Engineer: The site on this DUF3783 domain-containing protein from Lachnospiraceae mixes greasy side chains with acidic and basic ones. How does a binder cover the nonpolar surface without leaving charges buried and unpaired? Ours is an 87-residue minibinder.

The target sequence: MEQSKILLYNLKSAKGSKIEKLCKRLSIEVKHVVEEEYLNSIGNLAGTLEKKEDNQLNGRTEEAFQDEMFIMVNFTDSLLDQFLKEYRKTHIDSVSLRAIMTPNNQVWNSYELYHELCRERDAMKAFE

The starting binder: MRFRLRGYIVEVERLPENWVRVRIYNARGKLLARGVATLEPAARSMTDEEIAENALRDYEKEVDPGEEEPEEEEFSSLFGALLRARQ

Predicted structure:
Amino acid sequence: MEQSKILLYNLKSAKGSKIEKLCKRLSIEVKHVVEEEYLNSIGNLAGTLEKKEDNQLNGRTEEAFQDEMFIMVNFTDSLLDQFLKEYRKTHIDSVSLRAIMTPNNQVWNSYELYHELCRERDAMKAFE
Amino acid sequence: MRFRLRGYIVEVERLPENWVRVRIYNARGKLLARGVATLEPAARSMTDEEIAENALRDYEKEVDPGEEEPEEEEFSSLFGALLRARQ
């Protein structure tokens, strides 16, 4: 039985607290990811991959990003629908960087996922 | 809502908080790919058909032209936040 989890970045604010309360109501486990963990794989942070000596991504020294982000882990379609409905109903301000952990991205670290989300966002802006 | 595009069936469902769910099927109804994505403010004026076309275009870029259809698992990771999966 897979535990649903959400990884929160830069969400120690009132908005973050509202998201935590919502997740608690839905039995979604919450993890606040700290900068020291950004080089670990998303799967390791989510508990789906064993920790490896994999924090050596070419000596990356990138400064921690400050953008709010969250990553949903092991959400069924039903849970996602419920989460989004509750999110709207409780009037929580939006978080612009949002992702679902997938088999492909679970091996990425937080910097790689963050940059991919930013790239995808920029591609959508070119649309209008 | 469902669209027939280039021999595929593409289903688009709007979700709260400007998310959309997309499913792509072959003509026989086999699920080929699925995902969810958020709509940036600039994209929120897109019609369901425009969303379906963009999602199908992304799917088609992941398949070799003239090759067999990819397995669902290979493609389902494309739609986390409109992220593209890597092979």

Analyst: Every structure and outcome here is a prediction, not a measurement, and may be mistaken. The starting binder has no reliable placement on the target, and it is the running best until a variant beats it.

Engineer: How would binding shift with aspartate in place of the binder's Glu40?

Analyst: It would probably not shift. This loop substitution shortens the side chain but keeps its charge, and the binder still finds no convincing position. The starting design stays.

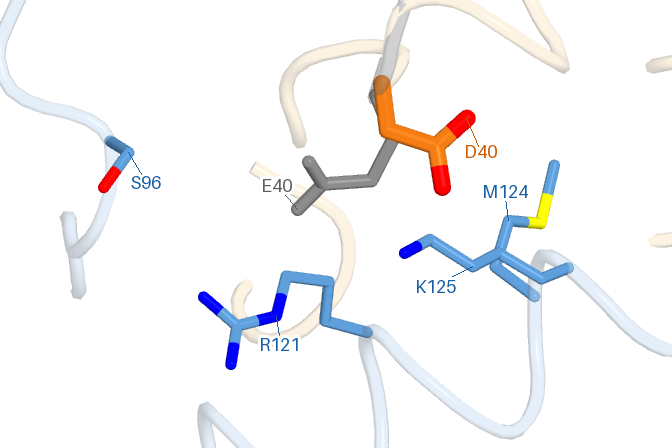
Aspartate in place of Glu40 near target Ser96, Arg121, Met124 and Lys125, with the old side chain gray, the new one orange and target residues blue. Here and below, any dashes link polar atoms that lie close in one sampled model; the text follows the consensus of the predictions, so the two can differ.

Engineer: Tighter or looser binding with phenylalanine in place of Trp19 and arginine in place of Asn54?

Analyst: Tighter, by prediction, and the binder now has a defined pose. Its Phe19, on the third strand, rests against target Met72, Leu84 and Arg98, a largely nonpolar setting that suits an aromatic ring. Its Arg54, in the first helix, only grazes target Met124. The contacts point toward Phe19, but the credit can't be divided. Both substitutions enter the running best.

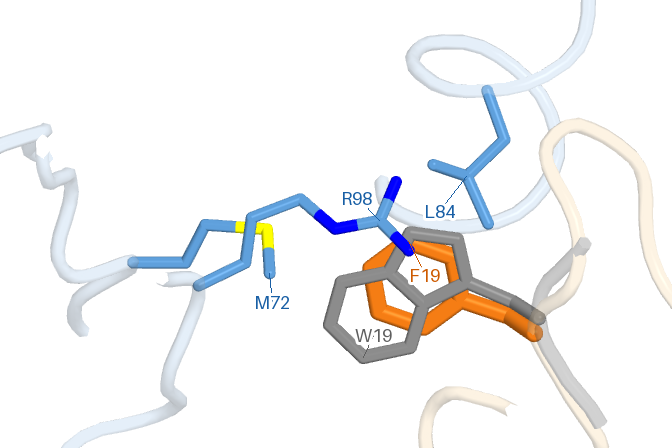
Phenylalanine in place of Trp19, with target Met72, Leu84 and Arg98.

Engineer: Does a variant with tyrosine in place of both Arg21 and Val36 bind more tightly than the running best?

Analyst: No, it is predicted to bind far less tightly, and the pose dissolves. On adjacent binder strands, Arg21 forms salt bridges with target Asp77 and Asp81, while Val36 nestles against target Leu80 and Ile100. Tyrosine cannot supply the charge of the first and may be too bulky for the second. Either could be responsible, and neither is kept.

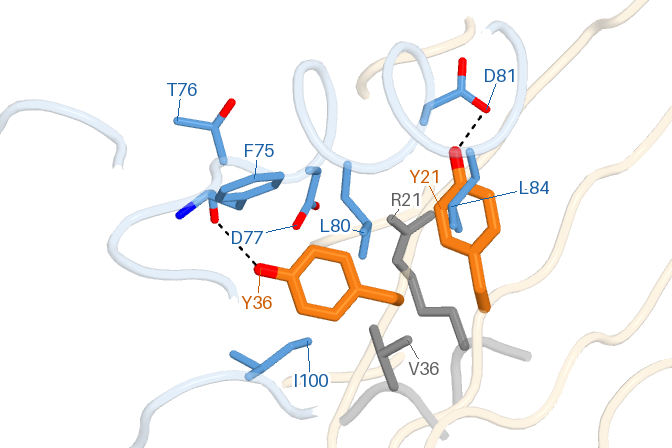
Tyrosine in place of Arg21 and Val36, with target Asp77, Leu80, Asp81 and Ile100.

Engineer: Does tryptophan in place of Glu40 leave affinity intact?

Analyst: No, predicted affinity actually increases, by a lot. The glutamate lies against target Arg121 and Met124; the tryptophan keeps those neighbors and reaches Ser96, Leu97 and Glu120 too. Its broad ring plausibly covers surface that an acidic side chain cannot. The pose also shifts: binder Asn18 gains a backbone hydrogen bond to target Arg98, and binder Pro16 leaves target Lys85. Trp40 joins the running best.

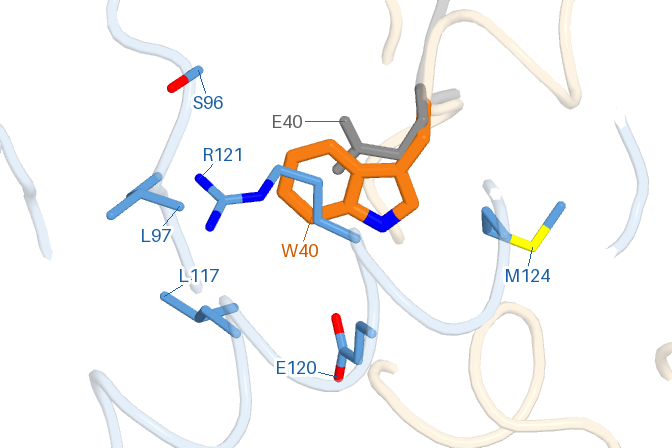
Tryptophan in place of Glu40, with target Ser96, Leu97, Glu120, Arg121 and Met124.

Engineer: Would swapping the running best for a variant with leucine in place of Glu72 improve our hit?

Analyst: Yes, a predicted improvement, and Leu72 is carried forward. Neither side chain at this loop position stays in touch with the target, so the effect seems indirect. Binder Glu17 gains a hydrogen bond to target Ser94, and binder Glu74 meets target Pro103. Meanwhile binder Trp40 and Arg54 lose target Leu97 and Phe127, respectively.

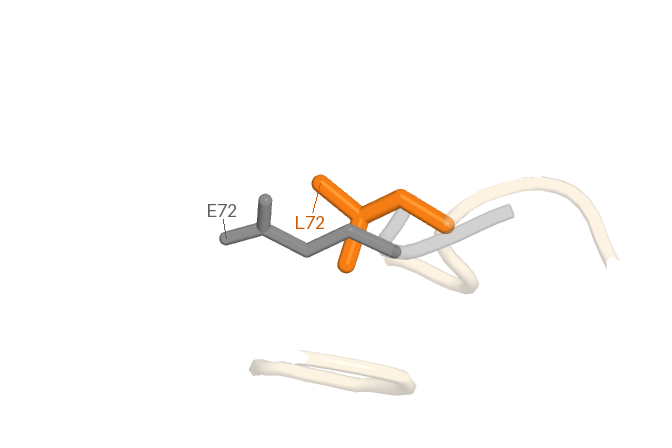
Leucine in place of Glu72, with no target residue near enough to draw.

Engineer: What is the expected affinity change with asparagine in place of the binder's Ser77?

Analyst: None to speak of is expected. Both polar side chains hydrogen-bond from this loop to target Glu120, and asparagine's extra contact with that residue brings no evident benefit. Ser77 stays.

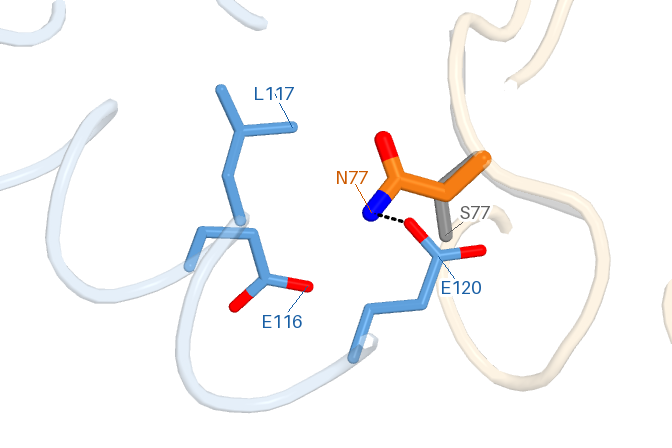
Asparagine in place of Ser77, with target Glu116, Leu117 and Glu120.

Engineer: How would binding shift with arginine in place of Ala42?

Analyst: It would probably stay where it is. The binder's loop alanine touches target Met124 and Glu128. Arginine keeps only Met124 and forms no salt bridge with the glutamate. Binder Arg84 also loses its salt bridge to target Glu116, at no apparent cost. Ala42 remains.

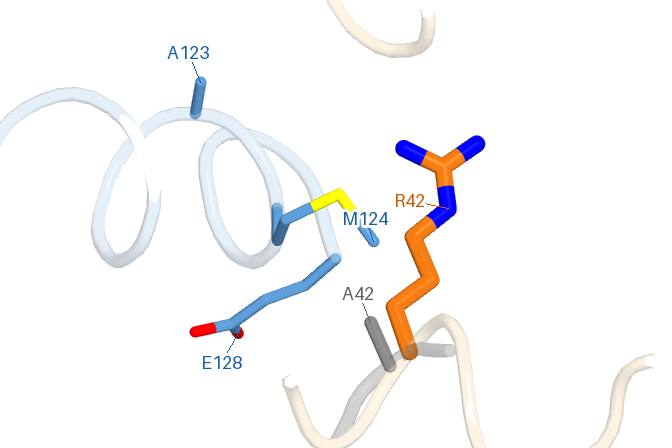
Arginine in place of Ala42, with target Ala123, Met124 and Glu128.

Engineer: Tighter or looser with phenylalanine in place of Glu17?

Analyst: Looser, the prediction says. The binder's loop glutamate lies against target Leu84 and Tyr87 and hydrogen-bonds to Ser94. Phenylalanine keeps Tyr87 and the backbone bond to Arg98, but trades Leu84 and Ser94 for Arg88. Losing a negative charge near those target arginines may be what hurts. Glu17 stays.

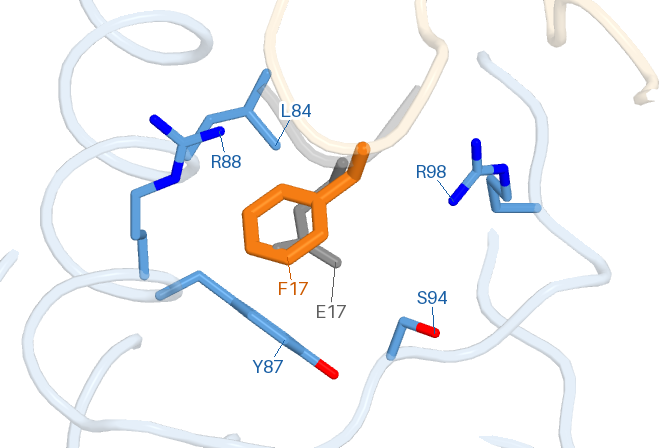
Phenylalanine in place of Glu17, with target Leu84, Tyr87, Arg88, Ser94 and Arg98.

Engineer: Does a variant with aspartate in place of Phe19 and tyrosine in place of Arg21 bind more tightly than the running best?

Analyst: No, far less tightly in the prediction, with no dependable pose left. Aspartate puts a charge where the ring meets target Met72 and Leu84, and tyrosine gives up the salt bridges to target Asp77 and Asp81. Both variants carrying Tyr21 lose their pose, which makes it suspect, though it never appears alone. The running best stands.

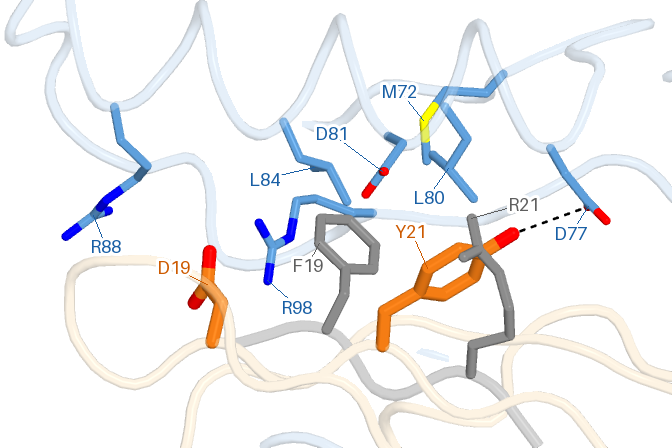
Aspartate in place of Phe19 and tyrosine in place of Arg21, with target Met72, Asp77, Asp81, Leu84 and Arg98.

Engineer: Does leucine in place of the binder's Phe75 leave affinity intact?

Analyst: No, predicted affinity drops. Phe75, on the fifth strand, only brushes target Ile100 and Thr102, and leucine brushes just Thr102. Binder Ser76 gains a hydrogen bond to Thr102, but the binder's Glu17 and Arg84 lose their bonds to target Ser94 and Glu116. Perhaps the ring supports the binder's shape. Phe75 is retained.

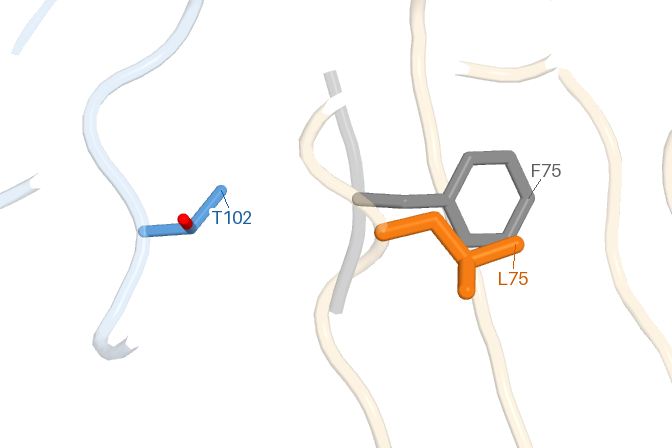
Leucine in place of Phe75, with target Thr102.

Engineer: Would moving to isoleucine in place of Phe79 improve our hit?

Analyst: No, it is modelled as a lateral change. Both hydrophobic side chains reach target Met124 from a binder loop, which may be all this position needs. Isoleucine adds target Glu120 and Ala123, while binder Arg84 again loses its salt bridge. Phe79 stays.

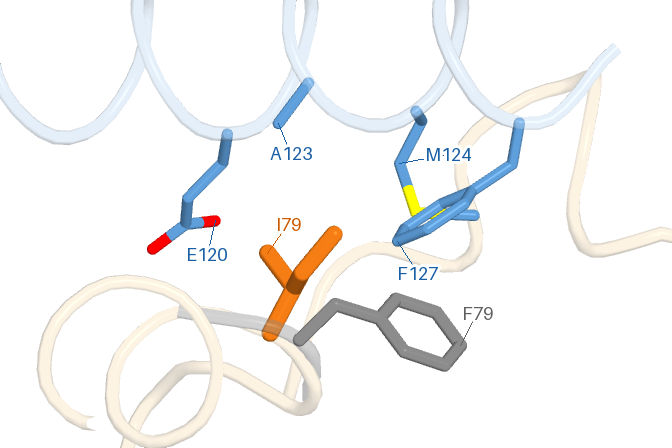
Isoleucine in place of Phe79, with target Glu120, Ala123, Met124 and Phe127.

Engineer: What is the expected affinity change with tyrosine in place of both Arg23 and Thr38?

Analyst: A decrease is expected, so neither is kept. On the binder's third strand, position 23 trades a salt bridge with target Asp77 for a hydrogen bond. On the fourth, position 38 leans against target Arg98 instead of hydrogen-bonding to it. Binder Glu17, Asn18 and Trp40 also lose their links to target Ser94, Arg98 and Ser96, respectively. New contacts elsewhere evidently don't compensate, and the blame can't be split.

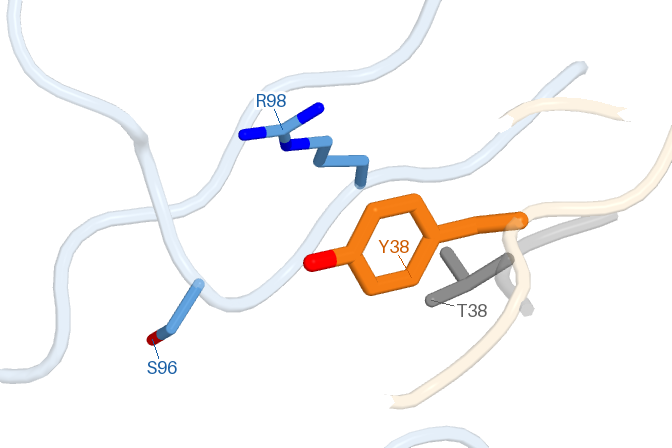
Tyrosine in place of Thr38, with target Ser96 and Arg98.

Engineer: How would binding shift with tyrosine in place of Thr38 and glutamine in place of Phe75?

Analyst: It would likely weaken sharply, and the running best holds. Binder Tyr38 again forfeits the hydrogen bond to target Arg98, and Gln75 just skims target Thr102. The same Glu17, Asn18 and Trp40 links disappear, suggesting that the bulky Tyr38 disturbs this part of the interface. Losing the Phe75 ring may add to the cost.

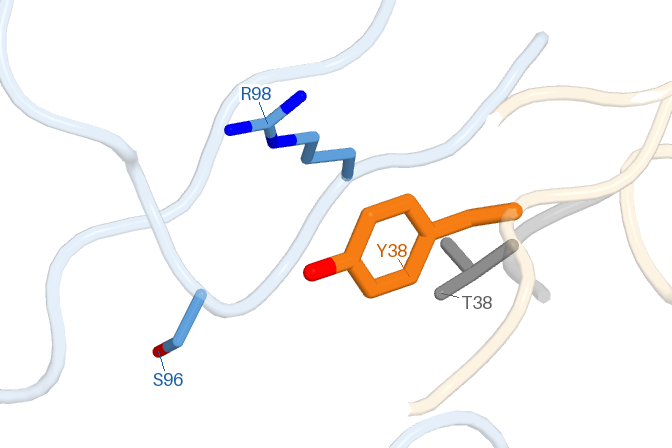
Tyrosine in place of Thr38, with target Ser96 and Arg98.

Engineer: Tighter or looser with glutamine in place of Glu73?

Analyst: Neither, really, by prediction. This fifth-strand glutamate hardly reaches target Asn104, and glutamine makes no lasting contact, so the charge seems unimportant. Binder Arg84's salt bridge goes too, again without evident penalty. Glu73 remains.

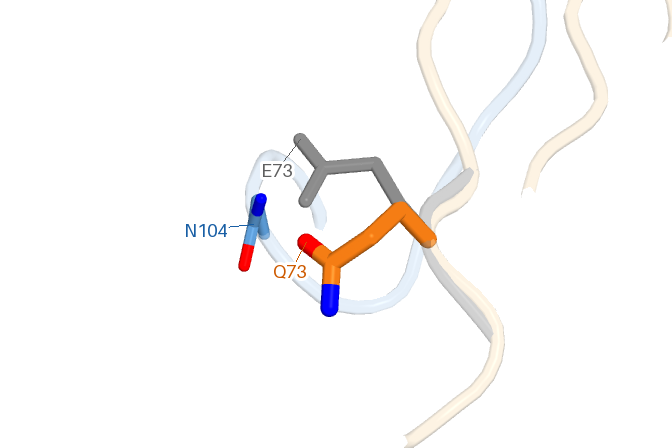
Glutamine in place of Glu73, with target Asn104.

Engineer: Does a variant with histidine in place of Phe75 bind more tightly than the running best?

Analyst: No, it is computed to bind less tightly. Like leucine, histidine keeps only a faint touch on target Thr102, and binder Glu17 loses target Ser94. Neither a nonpolar chain nor a smaller polar ring seems to stand in for phenylalanine, though such light contacts don't explain why. Phe75 stays.

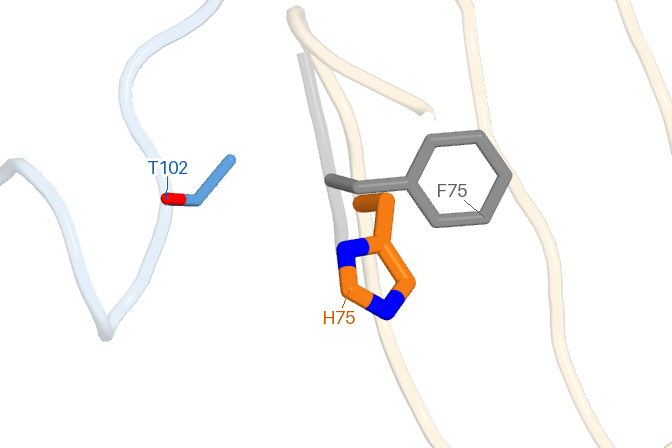
Histidine in place of Phe75, with target Thr102.

Engineer: Does lysine in place of Glu17 leave affinity intact?

Analyst: No, predicted affinity drops steeply, so Glu17 stays. Lysine keeps the contacts with target Leu84, Tyr87, Ser94 and Arg98 and adds Arg88, so lost contacts don't account for it. Charge is the likelier reason: beside those arginines, neutral phenylalanine does worse than glutamate, and positive lysine much worse.

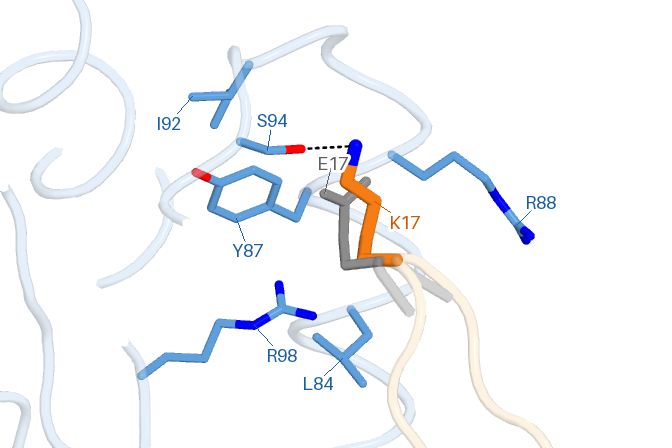
Lysine in place of Glu17, with target Leu84, Tyr87, Arg88, Ser94 and Arg98.

Engineer: Would moving to phenylalanine in place of Glu74 improve our hit?

Analyst: No, a predicted setback, and Glu74 stays. Both side chains lie against target Thr102 and Pro103 from the fifth strand, so local contacts offer no explanation. Farther off, binder Arg34 gains a salt bridge to target Asp77, while binder Glu17 loses target Ser94.

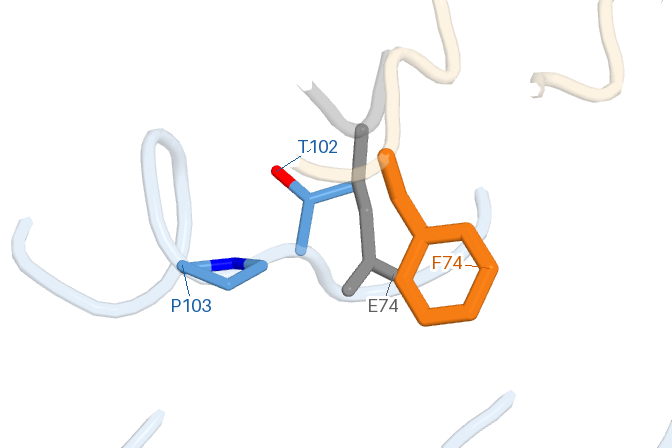
Phenylalanine in place of Glu74, with target Thr102 and Pro103.

Engineer: Which design comes out best overall?

Analyst: The one carrying Phe19, Trp40, Arg54 and Leu72. It is predicted to bind far better than the start, with a confidently modelled interface.

Its sequence: MRFRLRGYIVEVERLPENFVRVRIYNARGKLLARGVATLWPAARSMTDEEIAERALRDYEKEVDPGEEEPELEEFSSLFGALLRARQ

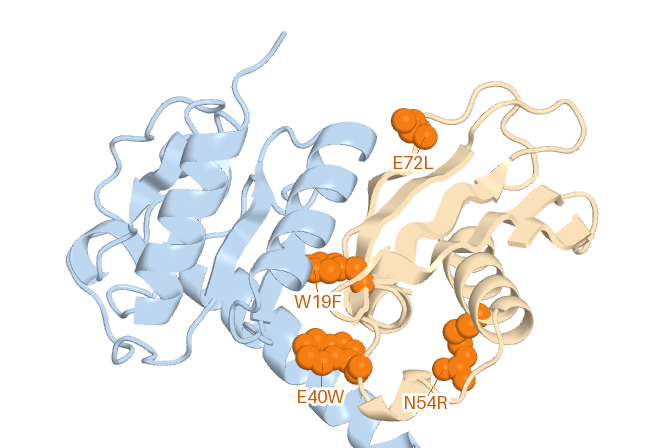
The whole final complex, target pale blue and binder pale orange, with side chains that differ from the start as orange spheres.

Engineer: So what does this target want from a binder?

Analyst: The predictions most clearly favor a large aromatic at binder position 40, against target Glu120, Arg121 and Met124, and an acid at 17, near target Arg88 and Arg98. They also favor phenylalanine at 75, glutamate over phenylalanine at 74, and leucine over glutamate at 72, for reasons that seem indirect.

Less certainly, since the evidence comes from paired substitutions, they favor phenylalanine at 19 against target Met72 and Leu84, a compact hydrophobe at 36 against target Leu80 and Ile100, arginines at 21 and 23 facing target Asp77, and a small hydrogen-bonding residue at 38 beside target Arg98. Binder positions 42, 73, 77 and 79 tolerate the substitutions tried, and the Arg84 salt bridge looks dispensable.

They argue against a positive charge at 17, an acid at 19, and tyrosines that displace the salt bridges and close-fitting side chains along the binder's third and fourth strands.